Engineer: A helical isoleucine, met by both antibody chains, marks this site on a DUF5659 domain-containing protein from the Microgenomates group.

The target, possibly a single domain, is: MTRLNEYRTKDIYLASFISLSGKLLRLERESDFYWFVFENKIMCEEIVSNYWQGESKVEARAFVNAIKGLKTRVFSGDN

The starting Fv is: VH: EVQLVESGGGVVQPGRSLRLSCAASGFTFSRKSMHWVRQAPGKGPEWVAVISSEGDYKHSADSVKGRFTISRDNSFNTLYLQMNSLGPEDTAVYYCARIHVRVFGGTVSLFFPFWGQGTLVTVSS VL: QSVLTQPPSVSGAPGQRVTISCTGSSSNTGDGISIHWYQQLPGRAPKLLIFDNDVRVSGVPDRFSGSKSGTSASLAITGLQTEDEAYYYCQSYDNSLDIWVFGGGTKVTVL

Folding the sequences together gives this model.
């Protein structure tokens, strides 16, 4: 069975990083956390690989704003 | 130093099968998606297939869908391409390749800085 | 299935400038989509030359330059030299099909 072309994480800081260039599709609520679901499995895997290897650069203010945005969506219950 | 070494190419008759291998070294293979790209004589390259780092997602070109299967063995740092129902149109040099992702200002770039030497597959009657 | 169109050949005398076009659609060459260029010598794998439209790989001479406007990209070679005789391919990612696409290639001939 082929899995969907989607990447998901519960790490809000990683999700905020991905959101700067990837497309956030939805938040999926669990009992005590959210999945952040992005389109394009391969692209997101490579973005995430670069992130953990310390090979990523972003505009600092954009990253802070992404974190604030996702935190607001989580705390308000917005999907 | 990233190294990708393909093997398993040869001359086969139409309708037959062939399995290609790619030995990878110089990077953490289990953390990277891997690709096959082929190039028919006198033509530009054609992307064939991708497999995610854990092998749980695969995607292939329409031209090979249903006939070719990409797979990997992370314990042996090896990528595979199983090619079934081969026809003359599948004659090409097959390259193992690795993409690089660059993210800059909302722009995402997906390009191939790493290629193997290629292995030739000839489908001839 | 390449939808990236390149001229089949271009030629120039040594010292001249040649350009190679690469034209696609909004889904593979539109805004926010980068074009990459490869040089291929006979019997060799393609070698990345320029990425992100205009960034040269380390060691590539500055006589190679790239640009992109709309759904068209261009590779320019100034001060053409005999060793520049090769095939050149453009490449992008198609956002609509989620595939990697290449141009058909351009043979550069040095007269």

How do they meet?

Analyst: Every structure and outcome here is a computed prediction, with no laboratory measurement behind it. Numbering runs sequentially along each chain; antibody residues are marked heavy or light, and the rest are the target's. That isoleucine, I42, lies against heavy S33, heavy V50, heavy Y57 and light W100. Nearby, K41, E45 and E46 find polar partners in heavy CDR1 and CDR2, while heavy CDR3 covers S21, M43 and I47. Each design is made from the template, our best so far.

Engineer: Can heavy V108I out-bind the starting template in the prediction?

Analyst: No, it ties, so valine stays. Valine rests against S21 and M43, whereas isoleucine makes no lasting contact, and heavy S33 loses its backbone hydrogen bond to E46. Those contacts appear dispensable here.

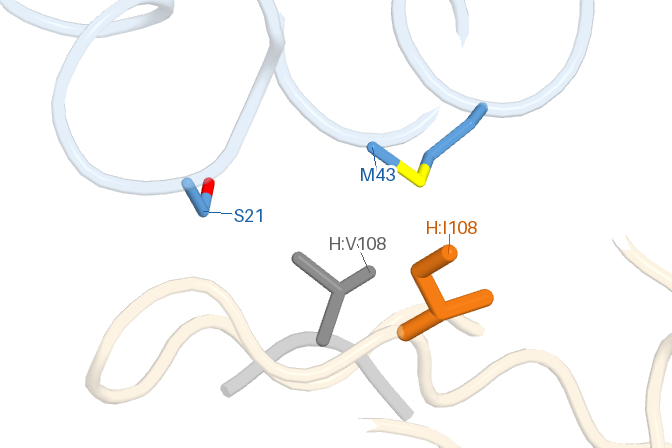
Heavy V108I beside S21 and M43, with the old side chain gray, the new orange and target residues blue. Throughout, dashed lines are the polar contacts of just the one model drawn; the discussion ignores those that don't recur across predictions.

Engineer: Does combining heavy K32F, heavy V50Y and heavy V103Y lose predicted affinity?

Analyst: Yes, a great deal, and no reliable pose emerges. Phenylalanine cannot reproduce the lysine's salt bridge to E46 or hydrogen bond to S49. The tyrosines may crowd I42, S21 and I47, where the valines fit, but no single edit can be blamed.

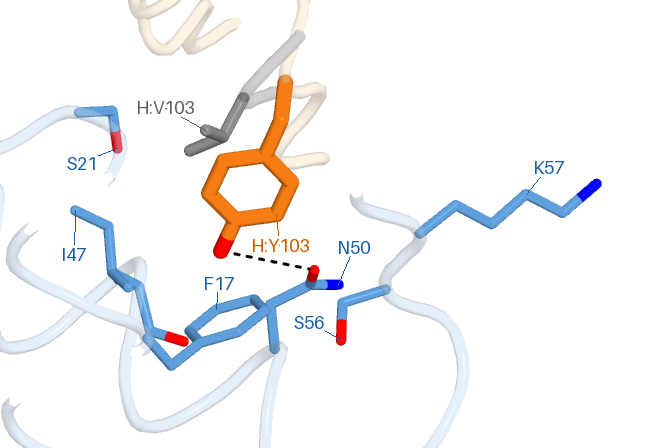
Heavy V103Y with target F17, S21, I47, N50, S56 and K57.

Engineer: Does computed binding rise after heavy I51V?

Analyst: No, it stays flat, and the template stands. Either side chain only grazes I42, so the missing methyl group probably matters little.

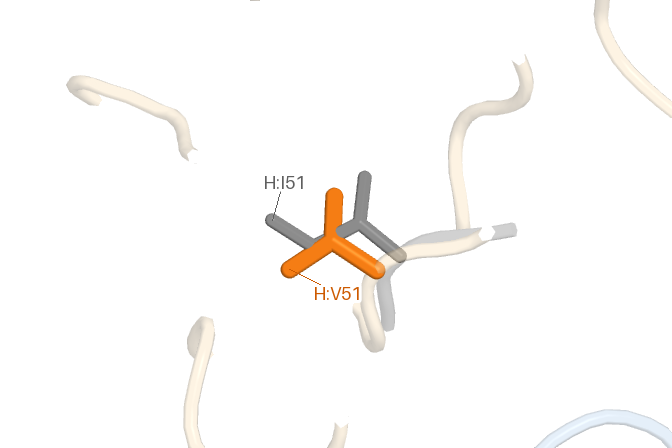
Heavy I51V, with no target residue near enough to draw.

Engineer: Does heavy H100Q show enhanced predicted affinity?

Analyst: Yes, enhanced, and it becomes the template. This CDR3 histidine brushes N50, while glutamine brushes both E46 and N50. A flexible amide may suit those polar neighbours, though such faint contacts do not really explain the gain.

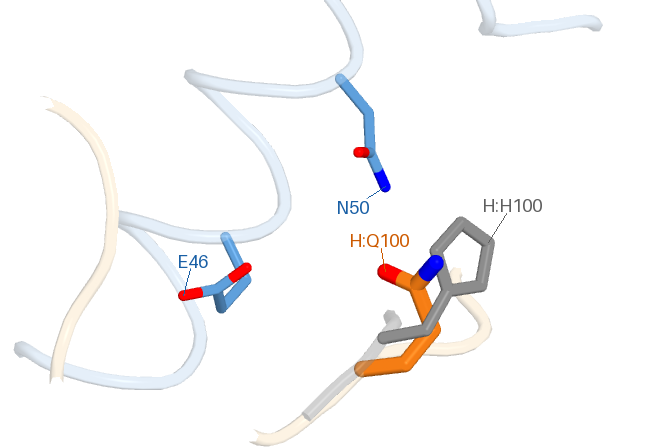
Heavy H100Q with target E46 and N50.

Engineer: Rank heavy S33Q, heavy I51S and heavy V101I together against the template: which is predicted to bind more strongly?

Analyst: The template, by far; the new design has no dependable pose. Heavy S33 touches I42 and hydrogen-bonds to E46, where glutamine may be too long. Heavy V101 lies against E46 and I47, and heavy I51 may support its loop, so any of these edits could contribute.

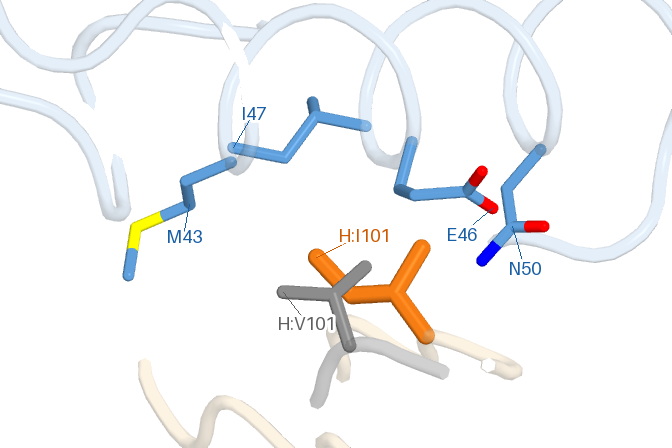
Heavy V101I with target M43, E46, I47 and N50.

Engineer: Is heavy S52G expected to out-bind the template?

Analyst: No, it falls far short. This CDR2 serine sits against K41, while glycine only skims I42 and E45. Heavy Y57 gains a hydrogen bond to N5, but removing the serine side chain may loosen the loop.

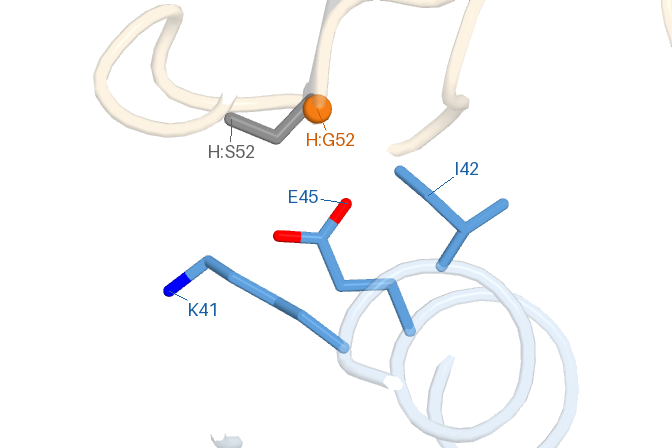
Heavy S52G with target K41, I42 and E45.

Engineer: Does heavy Y57Q lose modelled affinity?

Analyst: Yes, severely, leaving no trustworthy pose. The tyrosine spans L4, N5, K41 and I42, joining separate stretches of the target. Glutamine presumably lacks the broad, flat surface needed to cover them.

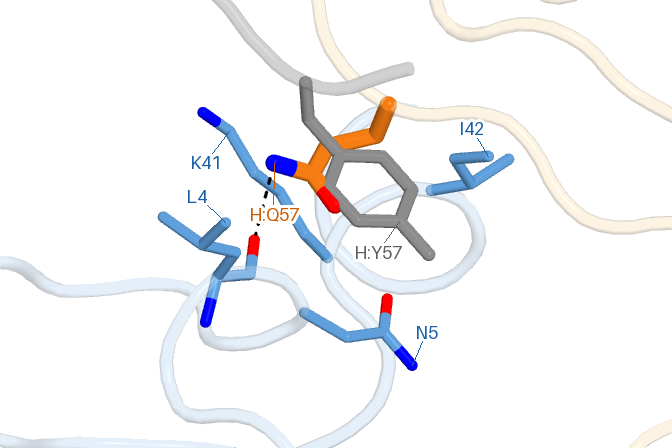
Heavy Y57Q with target L4, N5, K41 and I42.

Engineer: Does predicted binding rise after heavy I99P?

Analyst: No, it falls. Proline touches E46 as isoleucine does, and heavy V108 and light Y93 gain packing. However, hydrogen bonds from heavy K32 to S49 and light D98 to N5 disappear. Proline's constrained backbone may alter the fit beyond CDR3.

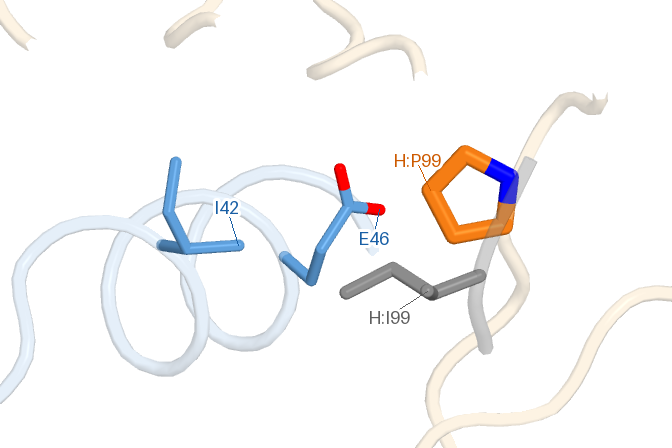
Heavy I99P with target I42 and E46.

Engineer: Do heavy R31L, heavy S33Y and heavy S53Y together enhance computed affinity?

Analyst: No, it is greatly diminished, and the pose is uncertain. Heavy R31 hardly reaches S49, but heavy S33 hydrogen-bonds to E46 and heavy S53 to E45. Tyrosines probably cannot place their hydroxyls in such close quarters, although the effects are not separated.

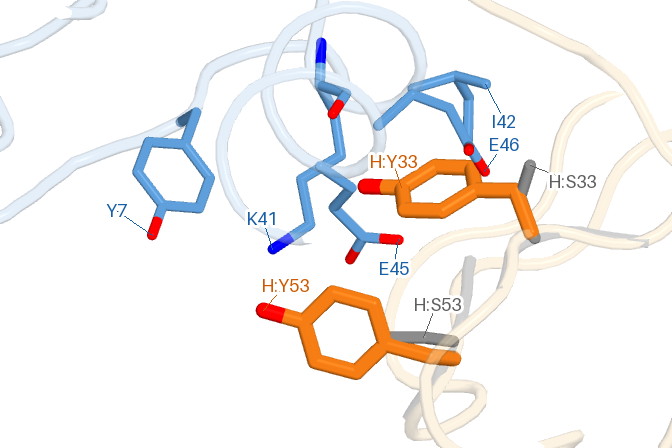
Heavy S33Y and heavy S53Y laid onto the template's pose, with target Y7, K41, I42, E45 and E46.

Engineer: Which binds more strongly in the prediction, heavy S52T or the template?

Analyst: The template, by a wide margin. Threonine keeps serine's contact with K41 and adds I42 and E45, while heavy V108 gains S21 and M43. The contacts do not explain the loss; perhaps the branched side chain strains a tight spot.

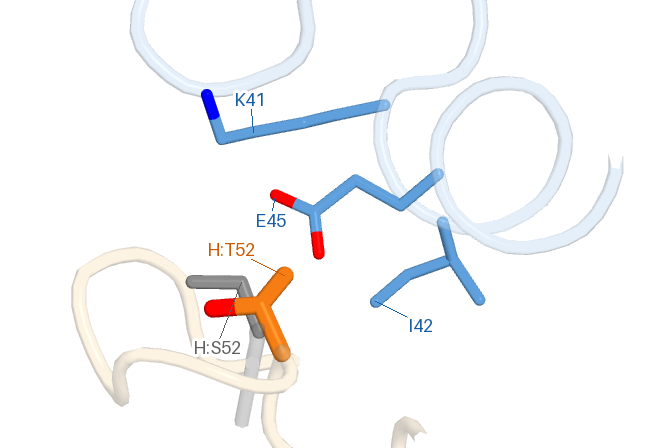
Heavy S52T with target K41, I42 and E45.

Engineer: Can heavy K32R out-bind the template, as modelled?

Analyst: Yes, it can, and it is carried forward. Arginine preserves the E46 salt bridge, trades the S49 hydrogen bond for packing, and hydrogen-bonds to N50 and Q53. Its broader charged tip seems to reach more of this polar helix face.

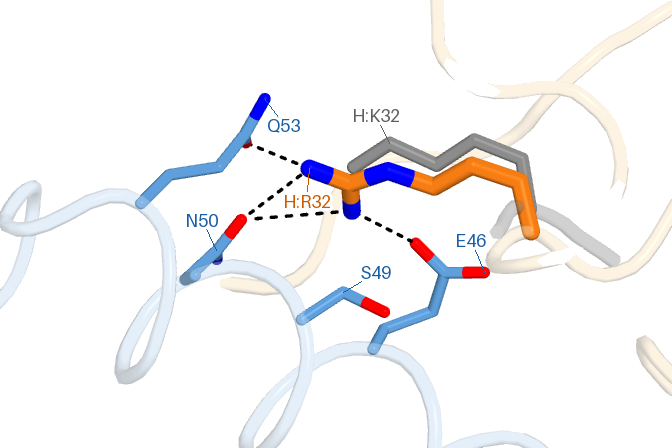
Heavy K32R with target E46, S49, N50 and Q53.

Engineer: Does combining heavy R31A, heavy S52K and light Y93Q lose predicted affinity?

Analyst: Yes, heavily, and the pose shifts. Heavy position 31 loses a backbone hydrogen bond to S49 and merely grazes Q53. Heavy position 52 leaves K41 for a salt bridge with E45, and light position 93 trades its N40 hydrogen bond for contact with M43. Heavy R32 switches from E46 to E55. The new salt bridges apparently cannot compensate for the disrupted arrangement.

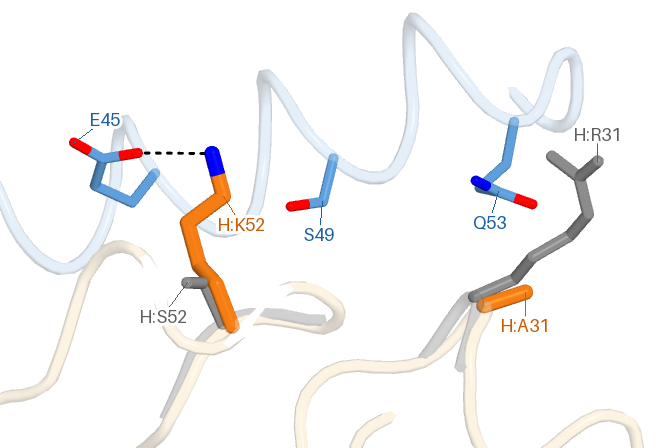
Heavy S52K and heavy R31A with target E45, S49 and Q53, the old binder laid onto the new pose.

Engineer: Does computed binding rise after heavy R102H, heavy V103I and light D98Q?

Analyst: Yes, it rises, making this the template. Heavy I103 keeps valine's contact with I47 and exchanges S21 for F17 and N50, plausibly improving the hydrophobic fit. Light Q98 retains the N5 hydrogen bond and adds contact with N40. Neither residue at heavy position 102 steadily touches the target. Heavy V101 and heavy V108 gain packing, while heavy R32 keeps only its salt bridge. The credit belongs to the combination.

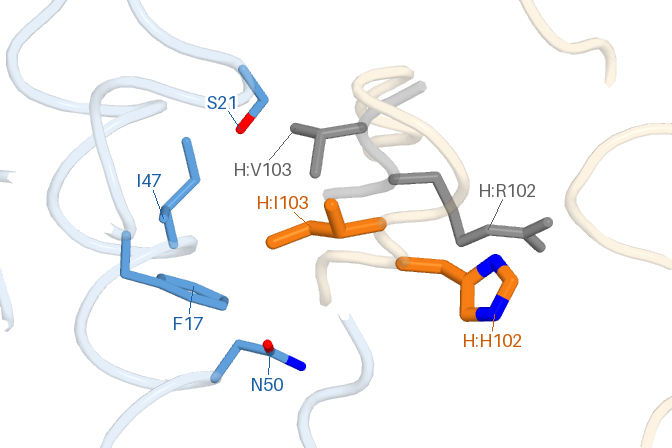
Heavy V103I and heavy R102H with target F17, S21, I47 and N50.

Engineer: Do heavy R32K, heavy H102R and light Q98R together enhance predicted affinity?

Analyst: No, it is sharply diminished. The heavy edits restore starting residues: lysine still pairs with E46 and regains S49, while arginine makes no stable contact. Light R98 gives up N5 and N40 for a salt bridge with E39, and heavy I103 loses F17 and N50. Either loss might matter.

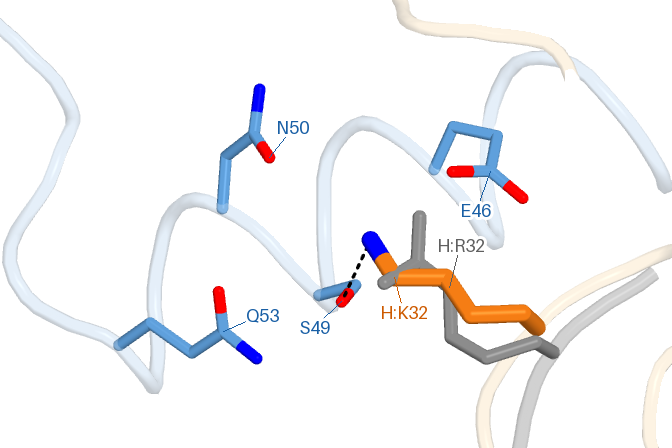
Heavy R32K with target E46, S49, N50 and Q53.

Engineer: How does a design with heavy S33Y, heavy V50D and heavy V108S rank against the template?

Analyst: The template is predicted to bind far more strongly, and the design cannot be placed reliably. Tyrosine may crowd the serine's spot by I42 and E46, aspartate brings charge to hydrophobic I42, and serine offers S21 and M43 less surface than valine. Their individual costs are unknown.

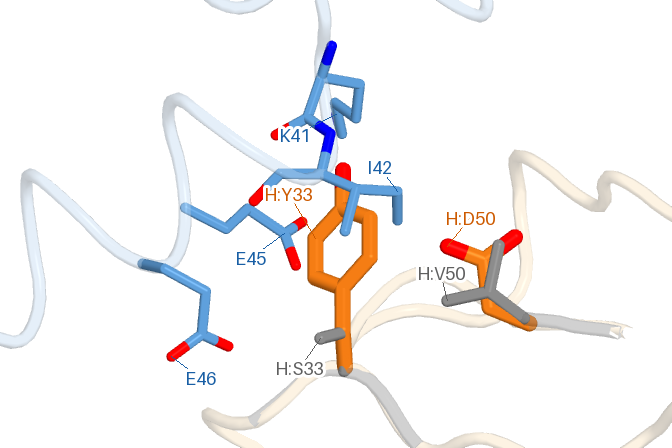
Heavy S33Y and heavy V50D laid onto the template's pose, with target K41, I42, E45 and E46.

Engineer: Can heavy R32N, heavy S33Y and heavy S53T together out-bind the template in the prediction?

Analyst: No, they fall far short, without a convincing pose. The original residues hold E46 and E45. Asparagine removes the positive charge and the other edits add bulk, so the grip on these glutamates may fail.

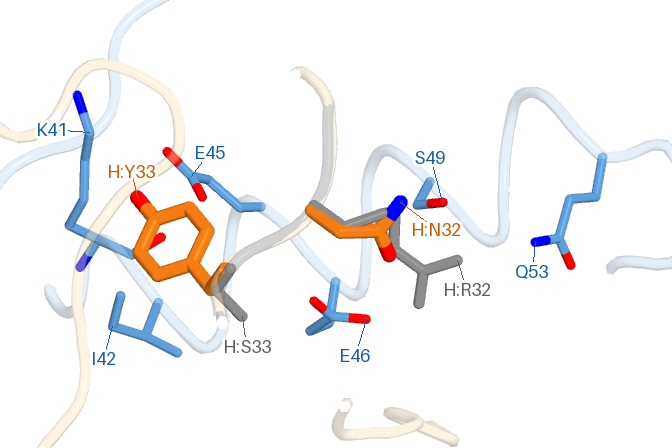
Heavy S33Y and heavy R32N laid onto the template's pose, with target K41, I42, E45, E46, S49 and Q53.

Engineer: Does heavy S52P lose modelled affinity?

Analyst: Yes, a large amount. Proline loses serine's K41 contact and finds no steady replacement. Heavy R32 leaves E46 for Q53, while heavy S33 and heavy V50 come off I42. Proline may reshape CDR2 enough to unseat its neighbours.

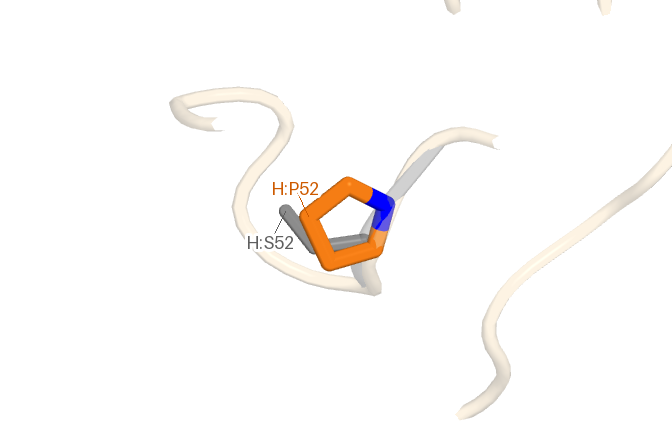
Heavy S52P, the old binder laid onto the new pose, with no target residue near enough to draw.

Engineer: Which design is best overall?

Analyst: The one carrying heavy K32R, heavy H100Q, heavy R102H, heavy V103I and light D98Q. It has a confidently modelled interface and is predicted to bind far better than the start.

Its sequence is: VH: EVQLVESGGGVVQPGRSLRLSCAASGFTFSRRSMHWVRQAPGKGPEWVAVISSEGDYKHSADSVKGRFTISRDNSFNTLYLQMNSLGPEDTAVYYCARIQVHIFGGTVSLFFPFWGQGTLVTVSS VL: QSVLTQPPSVSGAPGQRVTISCTGSSSNTGDGISIHWYQQLPGRAPKLLIFDNDVRVSGVPDRFSGSKSGTSASLAITGLQTEDEAYYYCQSYDNSLQIWVFGGGTKVTVL

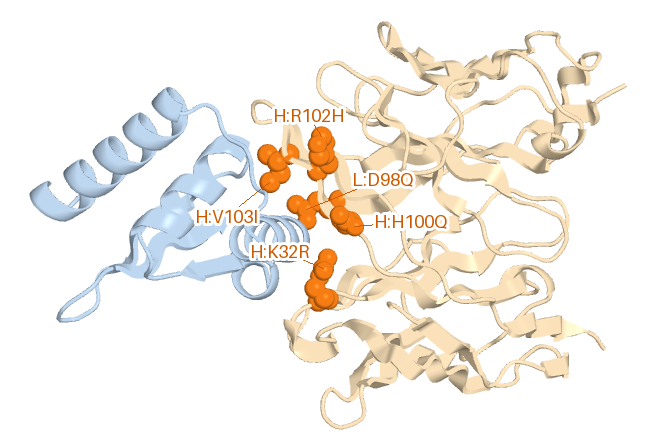
The final complex, with the target pale blue, the binder pale orange and side chains that differ from the start as orange spheres.

Engineer: What does this target want from a binder?

Analyst: The predictions favor enclosing I42 with hydrophobic and aromatic side chains: heavy V50, light W100 and heavy Y57, whose ring glutamine cannot replace. They favor a positive charge facing E46, with arginine preferred over lysine at heavy position 32, and glutamine over histidine at heavy position 100. Heavy I103 against F17 and I47, light Q98 beside N5 and N40, and heavy H102 are supported as a set.

Near K41, E45 and E46, they favor keeping the small serines. At heavy position 52, glycine, threonine and proline each fare much worse; at heavy positions 33 and 53, the case against bulk rests on combined edits. They also discourage proline at heavy position 99, and combinations that trade established contacts for new salt bridges.